User: How does an antibody grip a helical surface where greasy side chains sit beside a cluster of glutamates? The target is methylcobalamin:coenzyme M methyltransferase from Eubacteriales, possibly a single domain of it.

Target: MDVTPYLYTEGKYNTRLEQLRDLPKGKCMIHFETVDMKKAKEIVGGNSCIVGNLSAYLLEMGTPEQVTEEVKKLLDICMPGGGYIFDCNGSIDIAKEENIDAMYNALLKYGSYK

Starting Fv: VH: QVQLQQSGPELVRPGASVKMSCKASGYTFTDEFMHWVKQRPGQALEWIGMIRPDTDRITLNQKFRGKATLNVDKSSNTAYMQLSSLTSEDSAVYYCARNGTSRFYWGQGTTLTVSS VL: DIQMTQSPASLSASVGETVTITCRASENVLHYVTWYQQKQGKSPQLLVYNADDLEEGVPSRFSGSGSGTQFSLKINSLQPEDFGGYFCQHTLGEPSTFGGGTKLEVK

Here is the predicted structure of the unmutated complex.
Amino acid sequence: MDVTPYLYTEGKYNTRLEQLRDLPKGKCMIHFETVDMKKAKEIVGGNSCIVGNLSAYLLEMGTPEQVTEEVKKLLDICMPGGGYIFDCNGSIDIAKEENIDAMYNALLKYGSYK
Amino acid sequence: QVQLQQSGPELVRPGASVKMSCKASGYTFTDEFMHWVKQRPGQALEWIGMIRPDTDRITLNQKFRGKATLNVDKSSNTAYMQLSSLTSEDSAVYYCARNGTSRFYWGQGTTLTVSS
Amino acid sequence: DIQMTQSPASLSASVGETVTITCRASENVLHYVTWYQQKQGKSPQLLVYNADDLEEGVPSRFSGSGSGTQFSLKINSLQPEDFGGYFCQHTLGEPSTFGGGTKLEVK
């Protein structure tokens, strides 16, 4: 069976990360909405691929500089050791074009595995 | 050392205009927004607007459209604000402040007194 | 625009006491709240940024907390130099807005 489970979590998960530690090793992707991604990386990142969690709200309400800073911070935390997919914490319904551009450019600049 | 040095106090008559300055040093002037903020005695601070020196992009609080005009002179690292059609409601301390992301750093303020 | 509602407007306390000042944002501002001290006749001085990050050189008796719409500044073991004005600011996007301020006075 060549399928990879994609688990989409909702809400705050900081206190429930330990429960996800028991998932099949190397077989799951876990998308997070509201969680400390450093803790998620530490607790489940060795066992599962972690996905997320740039605030979609920041893309709507923030500045390009705020978006760039948050993308860089997220990549610095989550990229080492692999097993990370960059994504937003939810659907992007409304976003400023300049913030989408800032996110894309920050991913290009800081998103290389070296 | 980073500094925002604002021009001195102004005493003006109603109906006049005034132009005040904010000279920046110790950082790359074109990398950060320059903000202007009003503070009347006993009242909360009020954001007037901002200008990005590298593009001259201006965003004004709607309340200050037609009242405040923002400019920069990149060659002297100086931001300017002109206030027009002055009334007693314009008597306040006016601050410039810089930020790149989430932190504002403030000048010392310019006191404007509008008196008949 | 997002409004910041700060309380209390004034507060009397003695040296050595612990006080807490709060700000409520009318909409989610994530962690983008800054706290300032302002002495009479002086410009604002940064204390805490990003809700809970202490500015360099600020005494550790100051701390910030909160996210979303509820934020607090706590001052442990008040010192004589801590009396004065305090206010919050949100910095998510544009425009930025400010709380109404708190006057902290010696009892």
């Amino acid at each position: 069976m060549d399928v990879t489970p994609y688990l989409y979590t909702e809400g705050k998960y900081n206190t429930r990360l330990e429960q996800l530690r028991d998932l099949p090793k190397g077989k799951c992707m876990i998308h997070f909405e509201t969680v400390d991604m450093k803790k998620a990386k530490e607790i489940v990142g060795g066992n599962s691929c972690i996905v997320g969690n740039l605030s979609a709200y920041l893309l709507e309400m923030g500045t390009p500089e705020q978006v760039t800073e948050e993308v860089k911070k997220l990549l610095d935390i989550c990229m080492p050791g692999g097993g990370y997919i960059f994504d937003c914490n939810g659907s992007i319904d409304i976003a400023k074009e300049e913030n989408i551009d800032a996110m894309y450019n920050a991913l290009l600049k800081y998103g290389s595995y070296k | 050392q980073v500094q925002l040095q604002q021009s001195g106090p102004e005493l003006v008559r109603p109906g006049a205009s005034v132009k005040m300055s904010c000279k920046a040093s110790g950082y790359t002037f074109t990398d950060e927004f320059m903000h202007w903020v009003k503070q009347r005695p006993g009242q909360a601070l009020e954001w007037i607007g901002m200008i990005r020196p590298d593009t001259d992009r201006i965003t004004l609080n709607q309340k200050f459209r037609g009242k405040a005009t923002l400019n920069v002179d990149k060659s002297s690292n100086t931001a300017y604000m002109q206030l027009s059609s002055l009334t007693s409601e314009d008597s306040a301390v006016y601050y410039c402040a810089r930020n790149g992301t989430s932190r504002f750093y403030w000048g010392q303020g310019t006191t404007l007194t509008v008196s008949s | 625009d997002i409004q910041m509602t700060q309380s209390p407007a004034s507060l009397s306390a003695s040296v050595g006491e612990t006080v807490t000042i709060t700000c409520r944002a009318s909409e989610n501002v994530l962690h983008y709240v800054t706290w300032y001290q302002q002495k009479q006749g002086k410009s604002p001085q940064l204390l805490v940024y990003n809700a809970d990050d202490l500015e360099e050189g600020v005494p550790s008796r100051f701390s910030g907390s909160g996210s979303g719409t509820q934020f607090s500044l706590k001052i442990n073991s008040l010192q004589p130099e801590d009396f004065g004005g305090y206010f919050c600011q949100h910095t998510l996007g544009e425009p930025s807005t400010f709380g109404g301020g708190t006057k902290l006075e010696v009892k």

Model: It has to cover the nonpolar patch while satisfying nearby charges. Every structure and outcome here is computed, not measured, with each effect inferred by comparing predicted interfaces. Numbering runs sequentially along each chain; antibody residues carry HC (heavy) or LC (light), and unprefixed residues are the target's.

Initially, LC Leu30 and LC Leu92 cover Tyr57, Leu58 and Met61, HC Arg52 pairs with Glu65, and LC backbone groups hydrogen-bond to Gln66. Each step is compared with the parent, the best design so far.

User: What comes of HC Phe33 to Gln, LC Asn28 to Asp and LC Glu94 to Asp?

Model: This step is computed to be favorable and becomes the parent. LC Asp28 keeps the backbone hydrogen bond to Tyr57, while the other two positions remain peripheral. HC Arg57 gains a salt bridge to Glu98, which may outweigh a lost hydrogen bond between LC Tyr32 and Glu70. No single mutation can be credited.

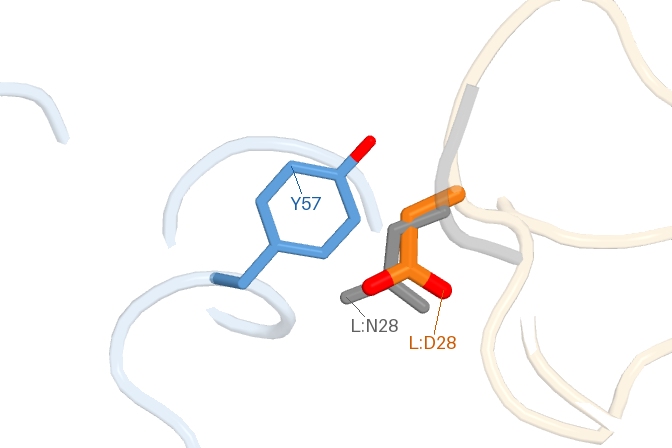
LC Asn28 to Asp beside Tyr57, with the old side chain gray, the new orange and the target blue. Only one of the repeated predictions is pictured each time, with dashes for its possible hydrogen bonds; the description keeps to bonds found in a majority of the models.

User: And HC Thr101 to Val with LC Pro95 to Gly?

Model: Also computed to be favorable, so both are carried forward. Valine replaces a hydroxyl with a methyl, keeping contact with Glu65 and Glu69 and the backbone bond to Gln66, against which it now also rests. LC position 95 makes no lasting contact, so any contribution is probably through loop shape.

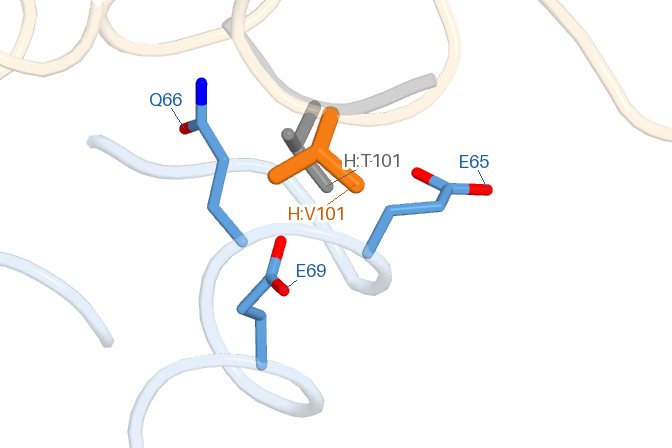
HC Thr101 to Val with Glu65, Gln66 and Glu69.

User: What about HC Gln33 to Asn and HC Arg52 to Lys?

Model: The computed effect is neutral, and the parent stays. Lysine preserves the salt bridge to Glu65, and asparagine gives up only glancing contacts.

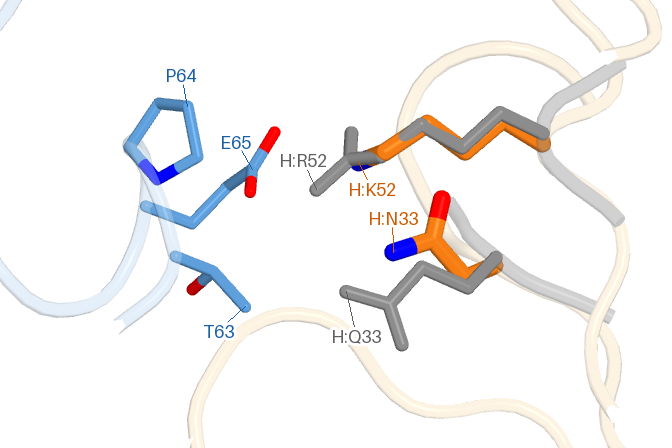
HC Arg52 to Lys and HC Gln33 to Asn near Thr63, Pro64 and Glu65.

User: HC Arg52 to Leu with LC Leu30 to Pro?

Model: That pair is computed to be strongly unfavorable. Leucine touches Glu65 but cannot pair with its charge, and proline keeps Tyr57 but loses Leu58. The antibody shifts, trading the Glu98 salt bridge for one between HC Arg98 and Glu69, a glutamate that now also lies near the like-charged HC Glu32.

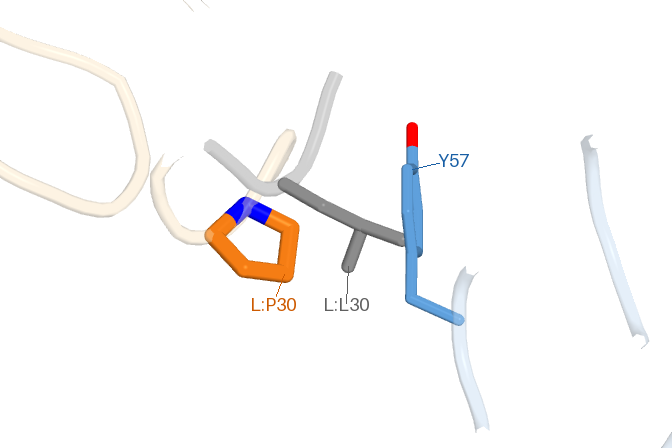
LC Leu30 to Pro beside Tyr57, with the old binder laid onto the new pose.

User: Suppose HC Arg52 to Lys comes with LC Tyr32 to Asn and LC Leu92 to Ile.

Model: The outcome is computed to be very unfavorable. Isoleucine still meets Tyr57 and Met61, but asparagine loses the ring's contact with Leu58, and the Glu65 and Glu98 salt bridges both disappear. Since lysine was tolerated earlier, suspicion falls on the LC mutations.

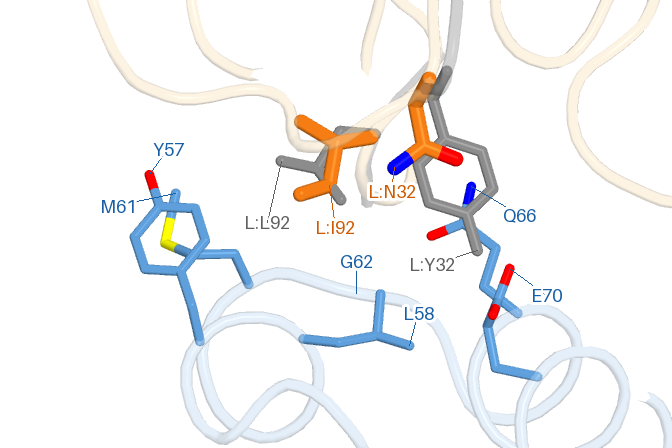
LC Leu92 to Ile and LC Tyr32 to Asn around Tyr57, Leu58, Met61 and Gln66.

User: How do HC Arg52 to Asn and LC Leu30 to Phe fare?

Model: They are computed to be markedly unfavorable. Short, neutral asparagine abandons Glu65. Phenylalanine adds contact with Ser55, but LC Asp28 loses its bond to Tyr57 and LC Tyr32 leaves Leu58, suggesting that the ring displaces its neighbors.

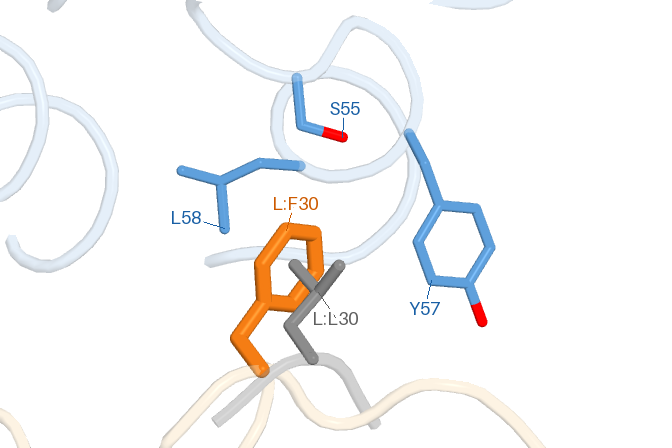
LC Leu30 to Phe with Ser55, Tyr57 and Leu58.

User: HC Val101 to Leu, LC Tyr32 to Phe and LC Leu92 to Pro?

Model: Computed to be highly unfavorable, with no reliable binding arrangement predicted. All three parent residues lie against the target. Proline might distort the loop that holds Gln66, but there are no new contacts to test that idea.

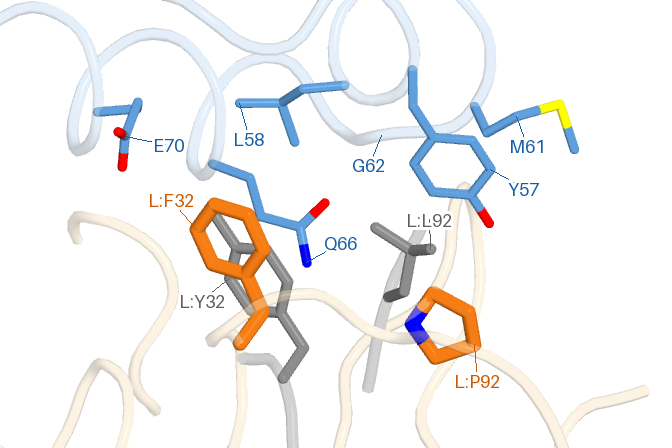
LC Tyr32 to Phe and LC Leu92 to Pro near Tyr57, Leu58, Met61 and Gln66.

User: What if LC Asp28 goes back to Asn and LC Asp94 to Glu?

Model: Essentially no change is computed, so the parent is kept. The bond to Tyr57 uses the backbone, which either residue supplies. LC Glu94 approaches the like-charged Glu98 without evident cost.

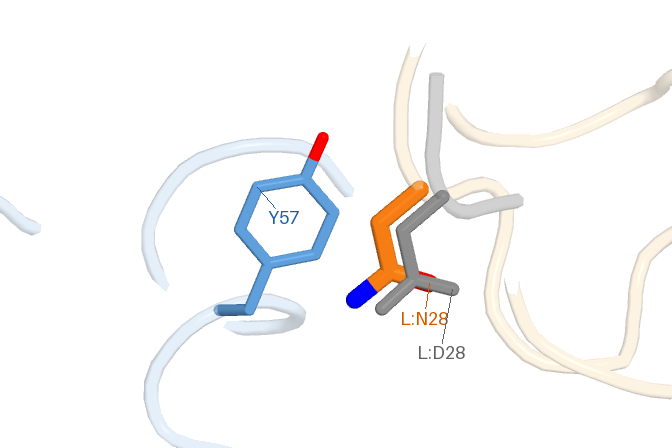
LC Asp28 to Asn beside Tyr57.

User: HC Gly100 to Ser, LC Asn50 to Gln and LC Gly93 to Ser?

Model: This combination is computed to be unfavorable. LC Gln50 gains hydrogen bonds to Glu69 and Lys73, but LC position 93 and HC Val101 lose their backbone bonds to Gln66. A new bond from HC Ser102 to Gln66 apparently fails to compensate; either glycine may allow a closer approach than serine.

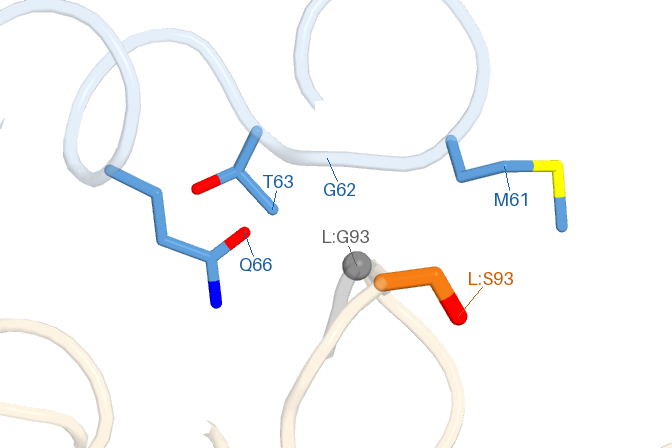
LC Gly93 to Ser with Met61, Gly62, Thr63 and Gln66.

User: What happens with HC Val101 to Leu and LC Leu92 to Asp?

Model: The result is computed to be severely unfavorable, and the model cannot place the antibody with confidence. Aspartate would bring a charge where leucine covered Tyr57 and Met61, a plausible penalty, though the larger HC residue could also contribute.

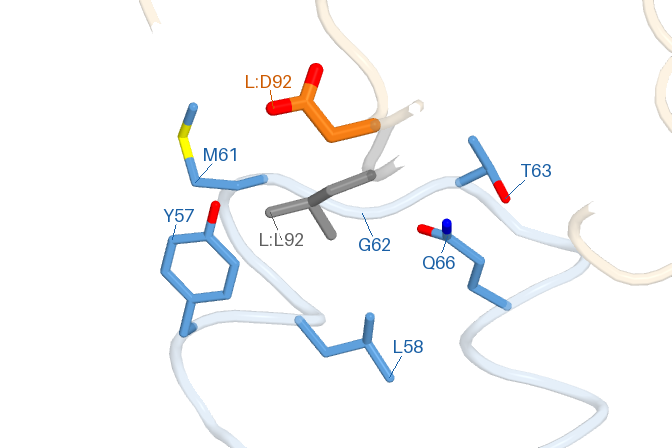
LC Leu92 to Asp near Tyr57, Leu58, Met61 and Gln66.

User: And HC Val101 to Thr, with LC Asp28 to Asn and LC Asp94 to Glu?

Model: The step is computed to be neutral, leaving the parent in place. Threonine keeps the backbone bond to Gln66 and hydrogen-bonds to Glu69, while the LC reversions behave as before. Either small branched residue seems to fit, so valine alone may not explain the earlier gain.

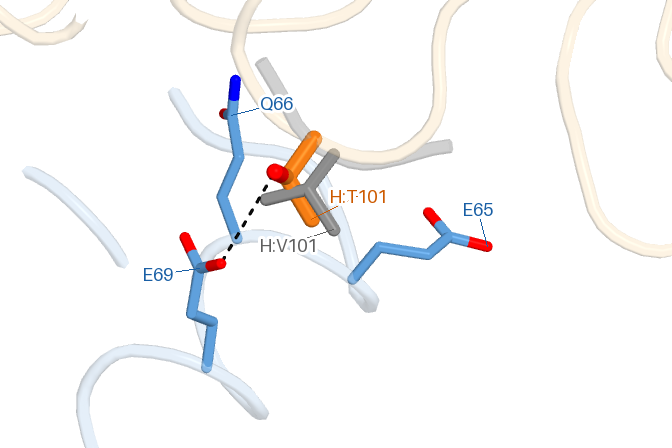
HC Val101 to Thr with Glu65, Gln66 and Glu69.

User: HC Gln33 to Ser with LC Asn50 to Glu?

Model: No real difference is computed, and neither is adopted. Glutamate forms a salt bridge with Lys73 but also sits near Glu70, so attraction and repulsion may cancel. Serine gives up only marginal contacts.

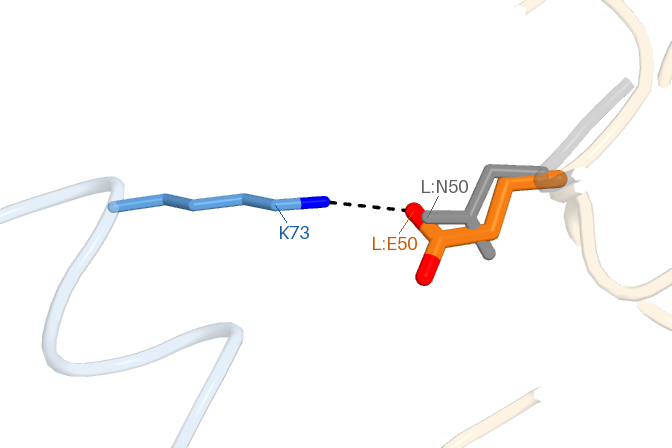
LC Asn50 to Glu beside Lys73.

User: What about HC Arg52 to Leu, LC Leu30 to Lys and LC Gly93 to Phe?

Model: Together they are computed to be strongly unfavorable, yielding no dependable pose. Each is a possible cause: Glu65 loses its positive partner, a charge replaces the leucine over Tyr57 and Leu58, and a ring appears where glycine approached Gln66.

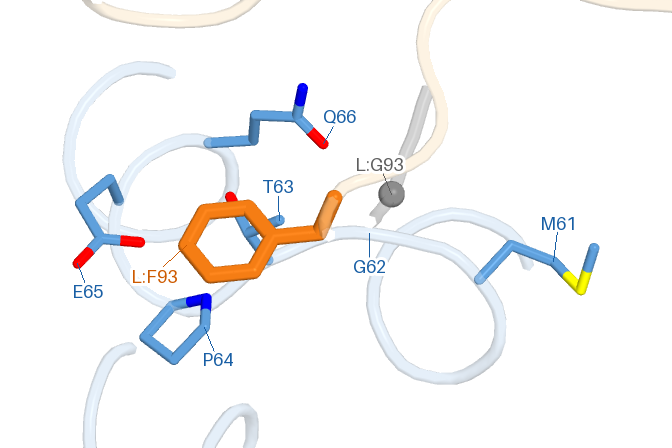
LC Gly93 to Phe near Met61, Thr63 and Gln66, with the variant laid onto the parent's pose.

User: HC Val101 to Gln, LC Leu30 to Trp and LC Leu92 to Val?

Model: These are computed to be very unfavorable. Glutamine only grazes Glu69, losing the bond to Gln66. Tryptophan and valine keep Leu58 and Met61 respectively, but both lose Tyr57, and uncovering that ring is probably costly.

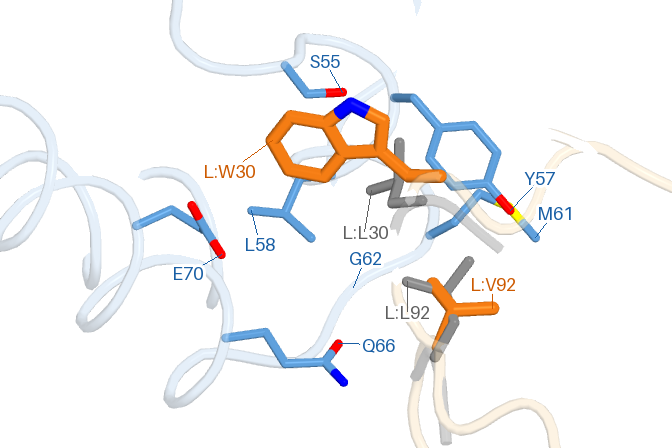
LC Leu30 to Trp and LC Leu92 to Val around Ser55, Tyr57, Leu58 and Met61.

User: How about LC Glu27 to Asp with LC Gly93 to Leu?

Model: The computed effect is heavily unfavorable, with no trustworthy complex. LC Glu27 only brushed Tyr57, so the likelier cause is bulk at LC position 93, where even serine accompanied loss of the Gln66 bond.

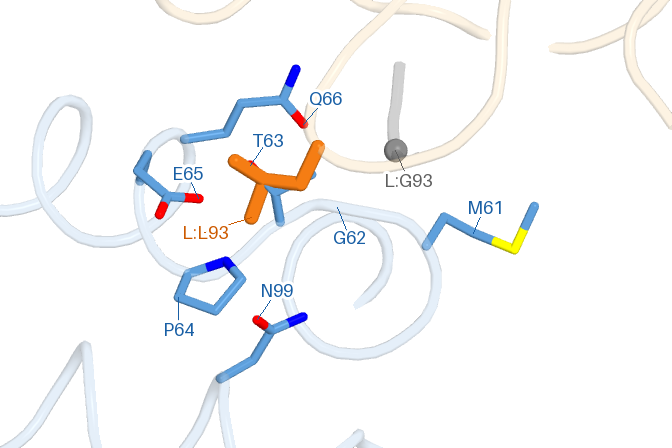
LC Gly93 to Leu near Met61, Thr63 and Gln66, with the variant laid onto the parent's pose.

User: LC Leu30 to Met and LC Leu92 to His?

Model: This pair is computed to be sharply unfavorable. Both keep their partners among Tyr57, Leu58 and Met61, and methionine adds Ser55, so the contacts do not explain the drop. Histidine's polarity or a poorer fit might.

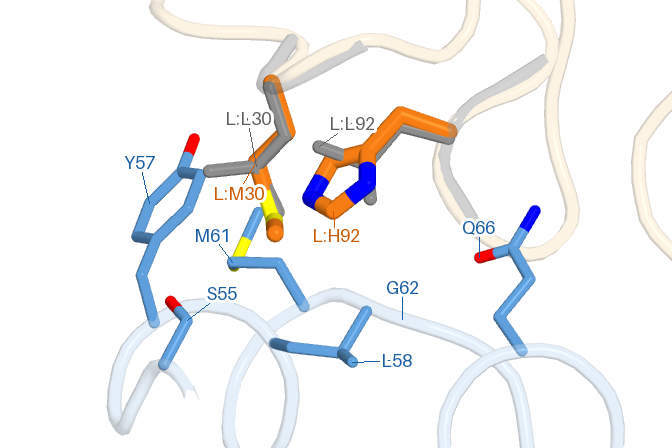
LC Leu92 to His and LC Leu30 to Met around Ser55, Tyr57, Leu58 and Met61.

User: And LC Leu30 to Tyr, LC Thr91 to Arg and LC Asp94 to Lys?

Model: They are computed to be strongly unfavorable, and placement becomes uncertain. Positive charges might seem suited to this acidic surface, but arginine may crowd the loop where LC Thr91 bonded to Gln66, and tyrosine may fit poorly over Tyr57 and Leu58.

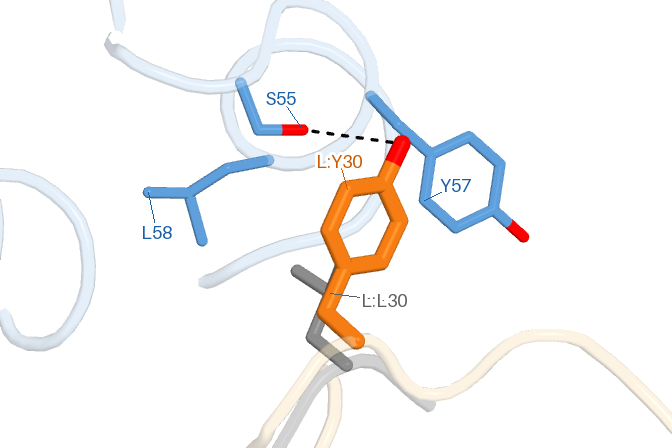
LC Leu30 to Tyr with Ser55, Tyr57 and Leu58.

User: Which design comes out best, and what does this target want?

Model: The parent from the second step, carrying HC Gln33, HC Val101, LC Asp28, LC Asp94 and LC Gly95. It is predicted to be far better than the start, with moderate confidence in its interface.

Final Fv: VH: QVQLQQSGPELVRPGASVKMSCKASGYTFTDEQMHWVKQRPGQALEWIGMIRPDTDRITLNQKFRGKATLNVDKSSNTAYMQLSSLTSEDSAVYYCARNGVSRFYWGQGTTLTVSS VL: DIQMTQSPASLSASVGETVTITCRASEDVLHYVTWYQQKQGKSPQLLVYNADDLEEGVPSRFSGSGSGTQFSLKINSLQPEDFGGYFCQHTLGDGSTFGGGTKLEVK

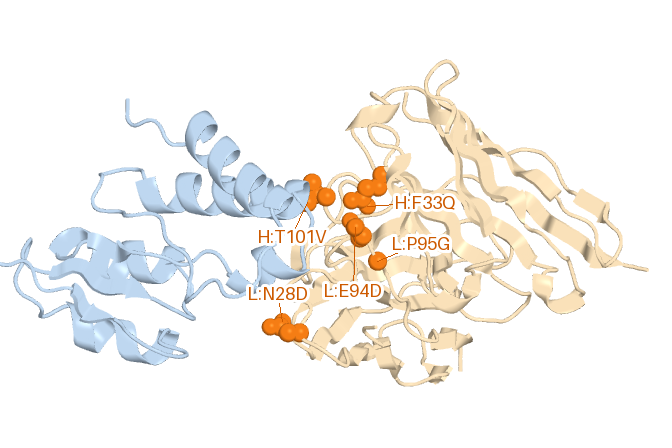
The final complex, with the target pale blue, the binder pale orange and side chains that differ from the start as orange spheres.

The predictions favor leucines at LC 30 and 92, with LC Tyr32 alongside, covering Tyr57, Leu58 and Met61. They favor backbone bonds to Gln66 from LC Thr91, LC Gly93 and a small branched residue, valine or threonine, at HC 101. Among the glutamates, they favor a positive side chain at HC 52 for Glu65, with HC Arg57 meeting Glu98 and LC His31 meeting Glu70. HC 33 and LC 28, 50 and 94 tolerate the polar swaps seen in the neutral steps.

Although mutations always came in groups, the predictions argue against neutralizing HC 52, replacing either leucine or LC Tyr32, or enlarging the residues that approach Gln66.